# Reading a nanobody interface with a lipocalin-like protein

The target is a lipocalin-like domain-containing protein from Flavobacteriaceae.

Target sequence: MKYTLLILLLTFTSLNTFGQDSDRTYLRHDHNYSTTYSYGITEITIHSDSTFTWKSWNVNNKKEWKTYKEYEPEISNGKITRNGEYYILTEYRNGNKTDFNWTVKFNDKRLNFYYPNKNEKLKISAKYKRI

Starting nanobody sequence: QVQLVESGGGLVQPGGSLRLSCAASGSTEGILNMGWYRQAPGEQRESVASMDFRGTTNYADSVKGRFTISRDNAKNTVALQMNSLKPEDTAVYYCHAIVPGSFGPILYWGQGTQVTVSS

The two are predicted to dock like this:
């Protein structure tokens, strides 16, 4: 009796610990001039299991941007590793690592990209707000 | 915004060597990664070799020890030295470049160059 109860409590506590952290989603939207003009919306979700989801939408213009969730996004997924004070987001496709990886910092309010300048020092770039 | 031009492909006998080159032009400031993918007929495009802005290299297992990637940041070029070529290396080789964008990195592809290894 007492050993069975103890085992159940430890098991339940372990399951709650692994499943309790919530996803954090960060949003950026801006004019997109990479090909034909569009207004871009991107969500980056950081999962508690050290994975991420990248969702991207394009709408015709800025006025329509708030309707973006009515449409299907392009989706990428990957894994997160730590490198010093930065995190590295590495894309995986069909179970295989790709050449895409990104250097970021994130906290409870923001996720920011870091890219090298011409002196190869990392500088802050694309900024995402938590939603 | 970025154009990539490959050169150096061709026909070679097994055991031979080729050197591919790729030049990036346009809005090339701050290139994060350059490298090579290949695609054989009926196959998916697969990674071959890449180098990031720090000089960190990545190679497919099938080419390690035979292929060497190098990069000239001043010229925004990347090269692939391919030694000990095998018939299995026959493919169209595509250069790619990853550059900063307003939402994160952007991927560009070249038009491809044919490499044929045939006895």
């Amino acid at each position: 009796m007492k050993y069975t109860l103890l085992i159940l409590l430890l098991t339940f506590t372990s399951l709650n610990t692994f499943g309790q952290d919530s996803d954090r989603t960060y949003l950026r939207h801006d004019h997109n001039y990479s090909t034909t003009y569009s207004y871009g919306i991107t969500e980056i979700t950081i999962h508690s299991d050290s994975t991420f989801t990248w969702k991207s939408w394009n709408v015709n213009n800025k006025k329509e941007w708030k309707t973006y969730k009515e449409y299907e996004p392009e989706i990428s997924n990957g894994k997160i590793t730590r490198n010093g004070e930065y995190y590295i987001l590495t894309e995986y496709r069909n179970g295989n690592k790709t050449d895409f990886n990104w250097t970021v910092k994130f906290n409870d309010k923001r996720l920011n990209f870091y890219y090298p300048n011409k002196n190869e020092k990392l500088k802050i770039s694309a900024k995402y707000k938590r939603i | 915004q970025v154009q990539l031009v490959e050169s150096g492909g061709g026909l070679v006998q097994p055991g031979g060597s080729l050197r591919l080159s790729c030049a990036a032009s346009g809005s090339t400031e701050g290139i994060l990664n350059m490298g090579w993918y290949r695609q054989a007929p009926g196959e998916q495009r697969e990674s071959v070799a890449s180098m990031d802005f720090r000089g960190t290299t990545n190679y497919a297992d099938s080419v390690k020890g035979r292929f060497t990637i190098s990069r000239d940041n001043a010229k925004n070029t990347v090269a692939l030295q391919m030694n000990s070529l095998k018939p299995e290396d026959t493919a169209v080789y595509y250069c790619h470049a990853i550059v900063p964008g307003s939402f994160g990195p952007i991927l560009y592809w070249g038009q491809g160059t044919q490499v044929t290894v045939s006895s």

The site consists mostly of strands, with a few loop residues. On one side, the nanobody's CDR3 loop lays F103 across target R28, H29, D30, N32 and G40. Other CDR3 residues meet the target's aromatic F100, W102 and Y115, while CDR1 and CDR2 reach target P116. Target D99 provides a partner for hydrogen bonds.

All structures and binding effects described here are computed predictions rather than measurements. Numbering is sequential along each chain, without an antibody scheme. Each round changes the nanobody and is compared with the parent sequence, the best design so far.

## Round 1: N33D/G104D

N33D/G104D ranks far worse than the start and has no reliable predicted placement. In the parent, CDR1's N33 grazes target D99, and CDR3's G104 lies near target W54, F113 and Y115. Charge repulsion at the first spot or crowding at the second could be responsible.

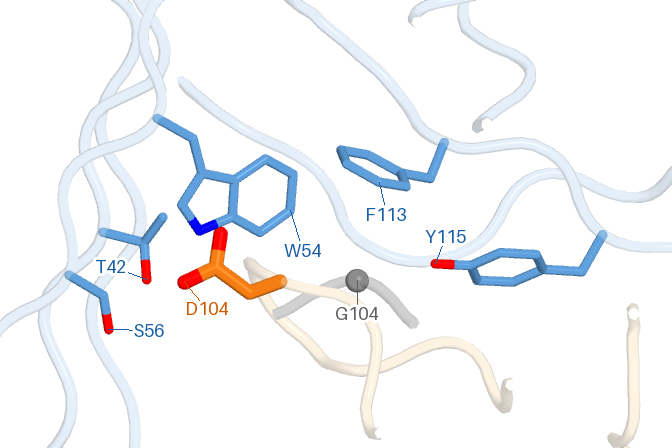
G104D, laid onto the parent's pose near target W54, F113 and Y115, with the old residue gray, the new side chain orange and the target blue. Throughout, dashed lines are the polar contacts of just the one model drawn; some don't hold up in repeat predictions, and the text doesn't count them.

## Round 2: S102D/P105K

S102D/P105K is predicted to weaken binding greatly. In the parent's CDR3, S102 makes a backbone hydrogen bond to target R28, and P105 rests against target W102, F113 and Y115. The variant's position is uncertain. Lysine may be too long and charged for those aromatic surroundings, though this pair cannot isolate its effect.

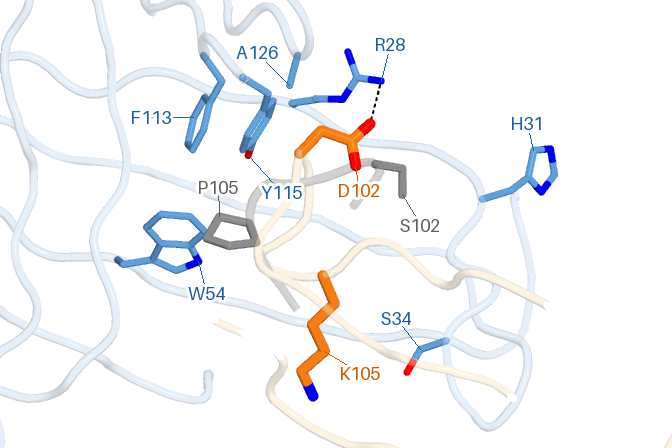
S102D/P105K with target R28, S34, F113 and Y115.

## Round 3: I98Y/P105L

With I98Y/P105L, predicted binding is reduced. Nanobody I98 originally leans on target F100, and P105 occupies the adjoining aromatic patch. Both CDR3 replacements are larger, so crowding is plausible, but the modelled complex is too uncertain to show new contacts.

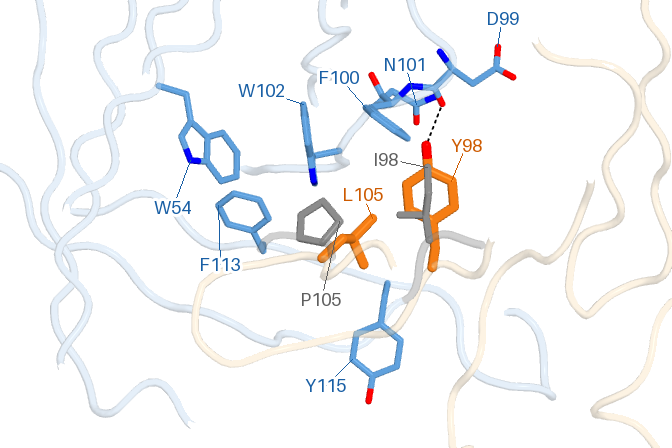
I98Y/P105L with target D99, F100, W102 and Y115.

## Round 4: F53W/G55R

F53W/G55R is predicted to strengthen binding and becomes the parent sequence. In CDR2, F53 touches only target P116, whereas the broader tryptophan also covers E120 and L122. Nanobody G55 has no lasting contact, but arginine reaches target E120 to form a salt bridge. Both changes suit a surface where a negative charge adjoins nonpolar side chains.

Elsewhere, nanobody R54 and N73 gain hydrogen bonds to target T103 and E120, respectively, while CDR3 loses contacts with target Y128 and F113.

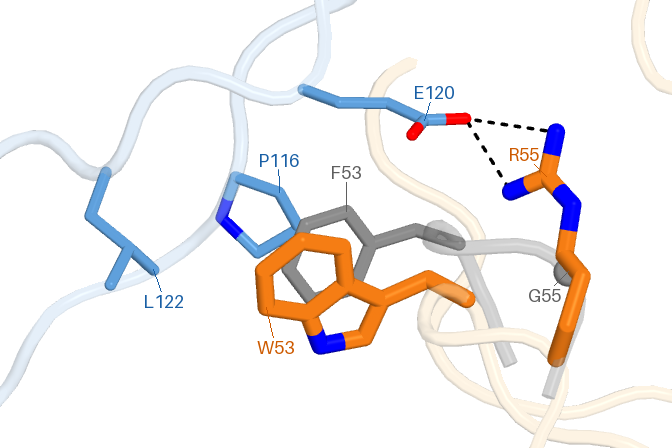
F53W/G55R with target P116, E120 and L122.

## Round 5: R54L

R54L is predicted to destabilize the complex, so arginine stays. This CDR2 residue hydrogen-bonds to target T103, whereas leucine only brushes target N83. Leucine's side chain cannot donate a hydrogen bond, which probably explains the cost.

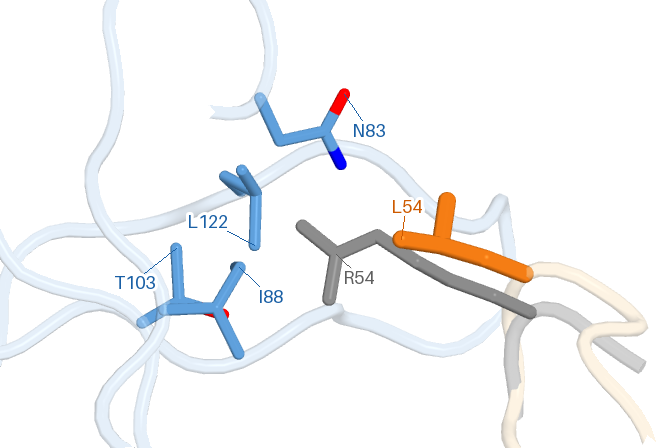
R54L with target N83, I88 and T103.

## Round 6: N33L/P105S

N33L/P105S ranks better, and both changes are carried forward. Leucine at nanobody position 33 sits against target D99, as asparagine does. In CDR3, serine trades proline's packing against target F100 and W102 for a hydrogen bond to W102, and neighbouring G104 gains a backbone hydrogen bond to target Y115. Removing proline's rigid ring may let the loop settle, although either change could contribute.

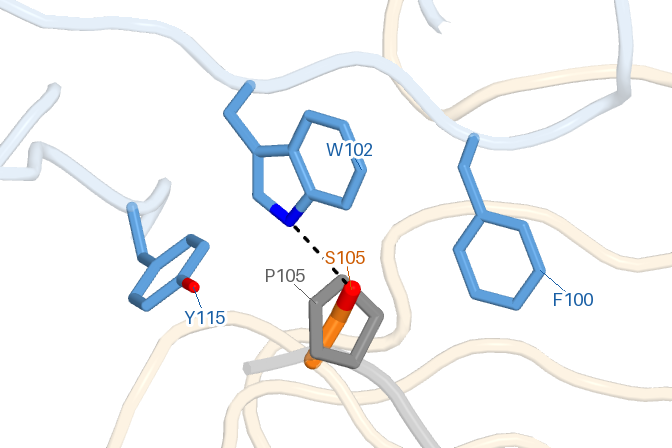
P105S with target F100, W102 and Y115.

## Round 7: S105G

S105G leaves predicted binding essentially unchanged, and the parent keeps serine. Glycine gives up the side-chain hydrogen bond to target W102 and only skims the aromatic patch, but the backbone of nanobody G104 now bonds to W102. Nanobody E29 also gains contact with target K118, while F103 loses target R28 and H29. These gains and losses may cancel.

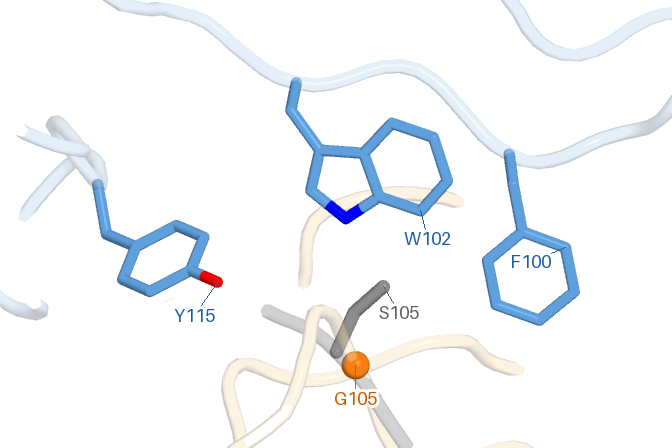
S105G with target F100, W102 and Y115.

## Round 8: R55G/S105P

R55G/S105P is predicted to be very damaging. Nanobody position 55 loses its salt bridge to target E120. Proline again rests against target F100 and W102, but CDR3's hydrogen bonds to target W102 and Y115 disappear. A new salt bridge from framework K75 to target E120 apparently cannot make up for these losses.

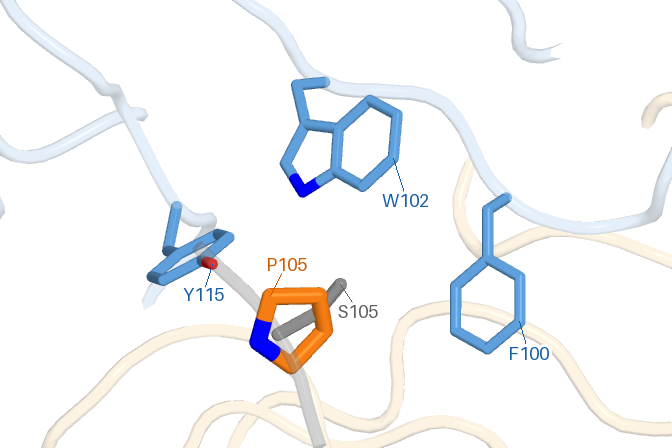
S105P with target F100, W102 and Y115.

## Round 9: L32F/S105W

Predicted binding is sharply reduced by L32F/S105W. In the parent, CDR1's L32 fits against target Y115 and P116, and CDR3's S105 bonds to target W102. The variant cannot be placed with confidence. Adding bulky rings near a patch already full of them may leave too little room.

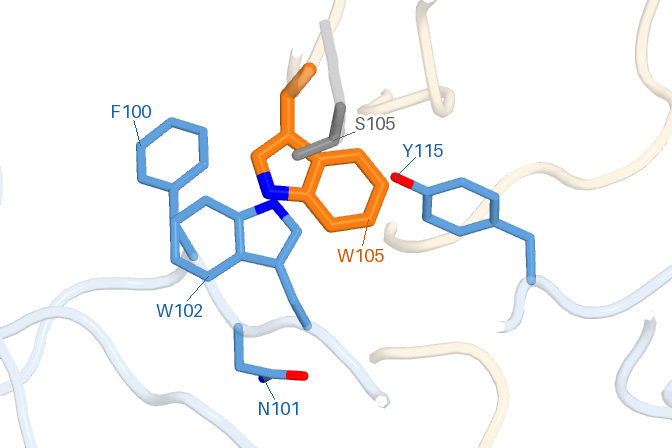
S105W with target F100, N101, W102 and Y115.

## Round 10: R55D/P100I

R55D/P100I ranks far worse. Isoleucine preserves the contact that CDR3's P100 makes with target Y115. In CDR2, however, aspartate loses the salt bridge to target E120, and nanobody W53 loses touch with that glutamate too. The charge reversal is the likelier cause, though it is not tested alone.

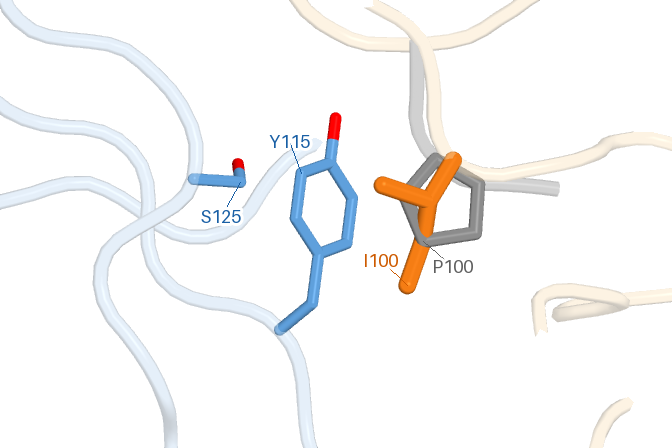
P100I with target Y115 and S125.

## Round 11: L33I/S102D

L33I/S102D is predicted to stabilize the complex and becomes the parent sequence. Nanobody I33 keeps leucine's contact with target D99. In CDR3, D102 retains the backbone hydrogen bond to target R28, adds another to S34 and lies against N32. Its side chain also accepts hydrogen bonds from the backbone of target Y33 and S34.

A carboxylate suits a loop's exposed backbone NH groups, so it plausibly drives the gain. This also suggests that P105K is the main problem in round 2, although the parent differs.

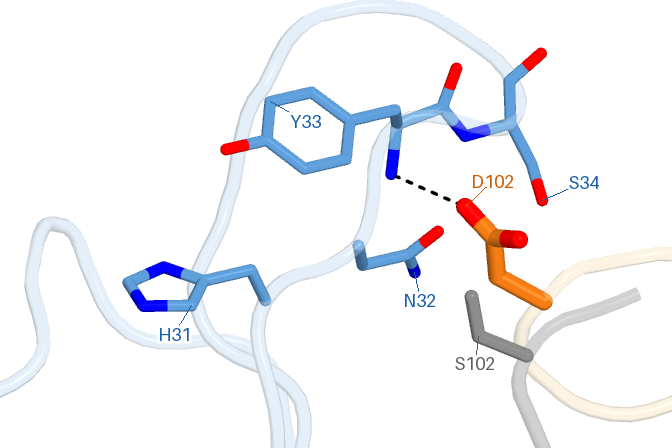
S102D with target H31, N32, Y33 and S34.

## Round 12: I33N

I33N is predicted to be advantageous, so the starting asparagine returns to the parent sequence. Both side chains touch target D99, which gains a hydrogen bond from nanobody S50 and loses one from nanobody Y37. A polar neighbour may suit this acidic residue, but the contacts do not clearly explain the improvement.

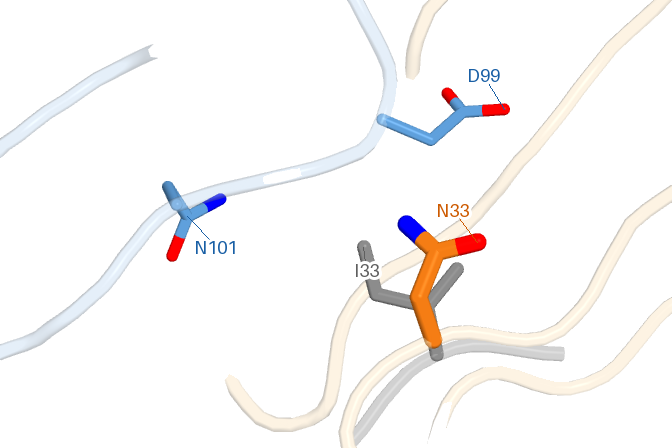
I33N with target D99 and N101.

## Round 13: D52Q/F103S

D52Q/F103S is predicted to weaken binding severely, leaving no dependable model of the interface. In the parent, CDR2's D52 hardly reaches target N101, while CDR3's F103 spreads over target R28, H29, D30, N32, G40 and T42. Serine cannot cover that strand surface, making the missing ring the more probable explanation.

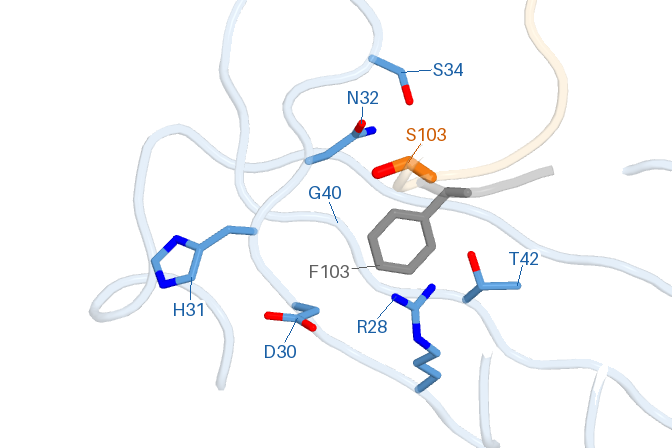
F103S, laid onto the parent's pose, with target R28, D30, N32, G40 and T42.

## Round 14: R54Q/D102H

R54Q/D102H ranks worse. Like leucine before it, glutamine at nanobody position 54 loses the hydrogen bond to target T103 and only grazes N83. Histidine keeps the backbone bond to target R28 and leans on Y33, but gives up aspartate's bonds to the target loop. Nanobody I106 also loses target S34. Either change could account for the decline.

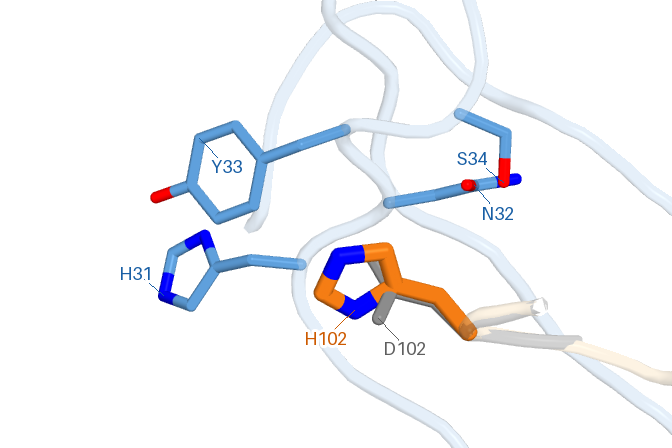
D102H with target H31, N32, Y33 and S34.

## Round 15: D102F

D102F is predicted to be tolerated, ranking about level with the parent, which keeps aspartate. Phenylalanine retains the backbone bond to target R28 and replaces the loop hydrogen bonds with packing against target R28, D30, N32 and G40. Nanobody F103 exchanges target R28 and H29 for S56 and N58. Surface coverage seems able to compensate for polar contacts here.

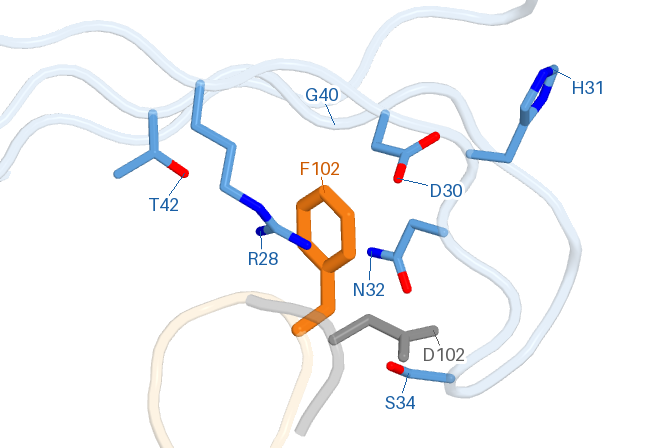
D102F with target R28, D30, N32 and G40.

## Round 16: W53F/D102S

With W53F/D102S, predicted binding is reduced. The smaller ring at nanobody position 53 still meets target P116 and L122 but misses E120. Serine keeps contact with target R28 and N32 but loses the hydrogen bonds to Y33 and S34. Both reversions thin the interface, and their effects cannot be separated.

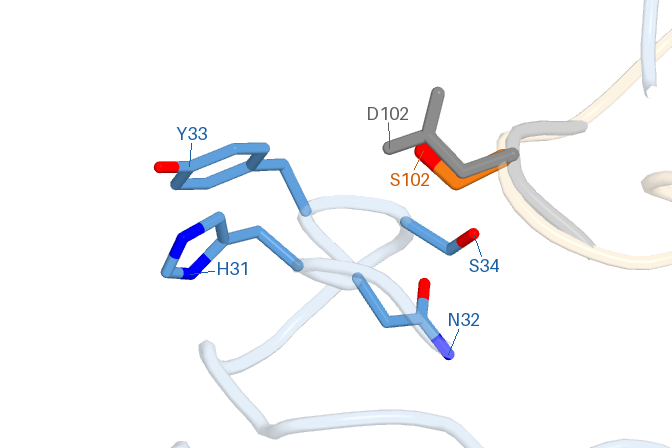
D102S with target H31, N32, Y33 and S34.

## Round 17: I98M

I98M is predicted to destabilize the complex greatly. In the parent's CDR3, isoleucine nestles against target D99 and F100, whereas the methionine variant has no trustworthy placement. Both are hydrophobic, so isoleucine's compact, branched shape may be what matters. That would also fit round 3, where tyrosine occupies this position.

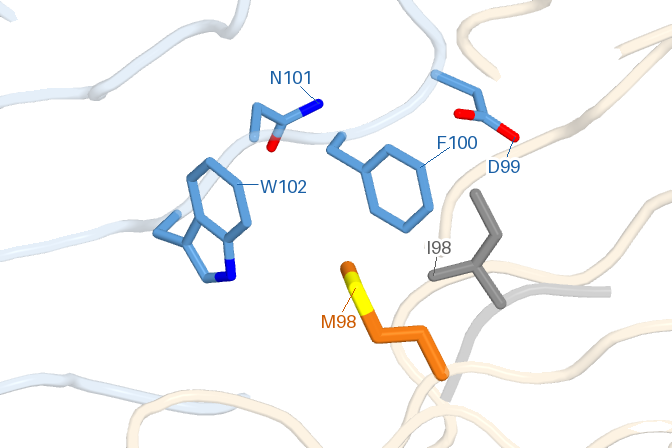
I98M with target D99, F100, N101 and W102.

## The resulting design

The best design is the parent sequence from round 12. It differs from the start by F53W/G55R/S102D/P105S, ranks far better and has a confidently predicted interface.

Final nanobody sequence: QVQLVESGGGLVQPGGSLRLSCAASGSTEGILNMGWYRQAPGEQRESVASMDWRRTTNYADSVKGRFTISRDNAKNTVALQMNSLKPEDTAVYYCHAIVPGDFGSILYWGQGTQVTVSS

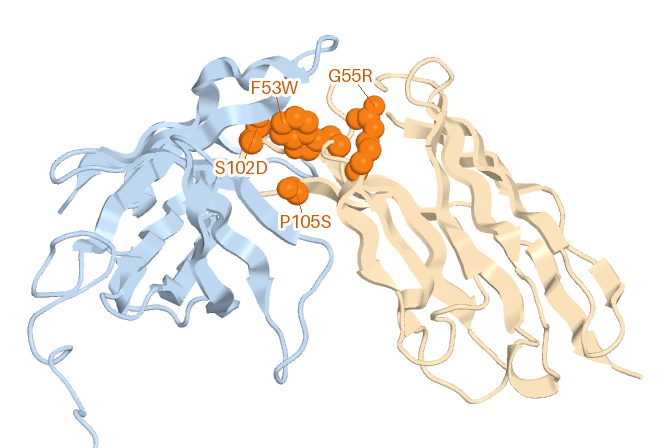
The whole final complex, with the target pale blue, the nanobody pale orange and the side chains that differ from the start as orange spheres.

## What this target wants from a binder

In CDR2, the predictions favor a broad aromatic at position 53 against target P116, E120 and L122. They also favor arginine at 54 for a hydrogen bond to target T103, and at 55 for a salt bridge to target E120. Around target D99, they favor polar company from nanobody N33, S50 and H96.

In CDR3, they favor branched I98 against target F100 and an aromatic at 103 across the strands around target R28 and G40. Position 102 can take either aspartate, which bonds to the target loop, or phenylalanine, which covers the nearby strands. Beside target W102 and Y115, small residues fare best: glycine at 104, and serine or glycine at 105.

The clearest changes to avoid are R54L and I98M, each predicted to be damaging alone. Paired changes also argue against bulky or charged residues at nanobody positions 104 and 105, removing the ring at 103, and losing or reversing the positive charge at 55.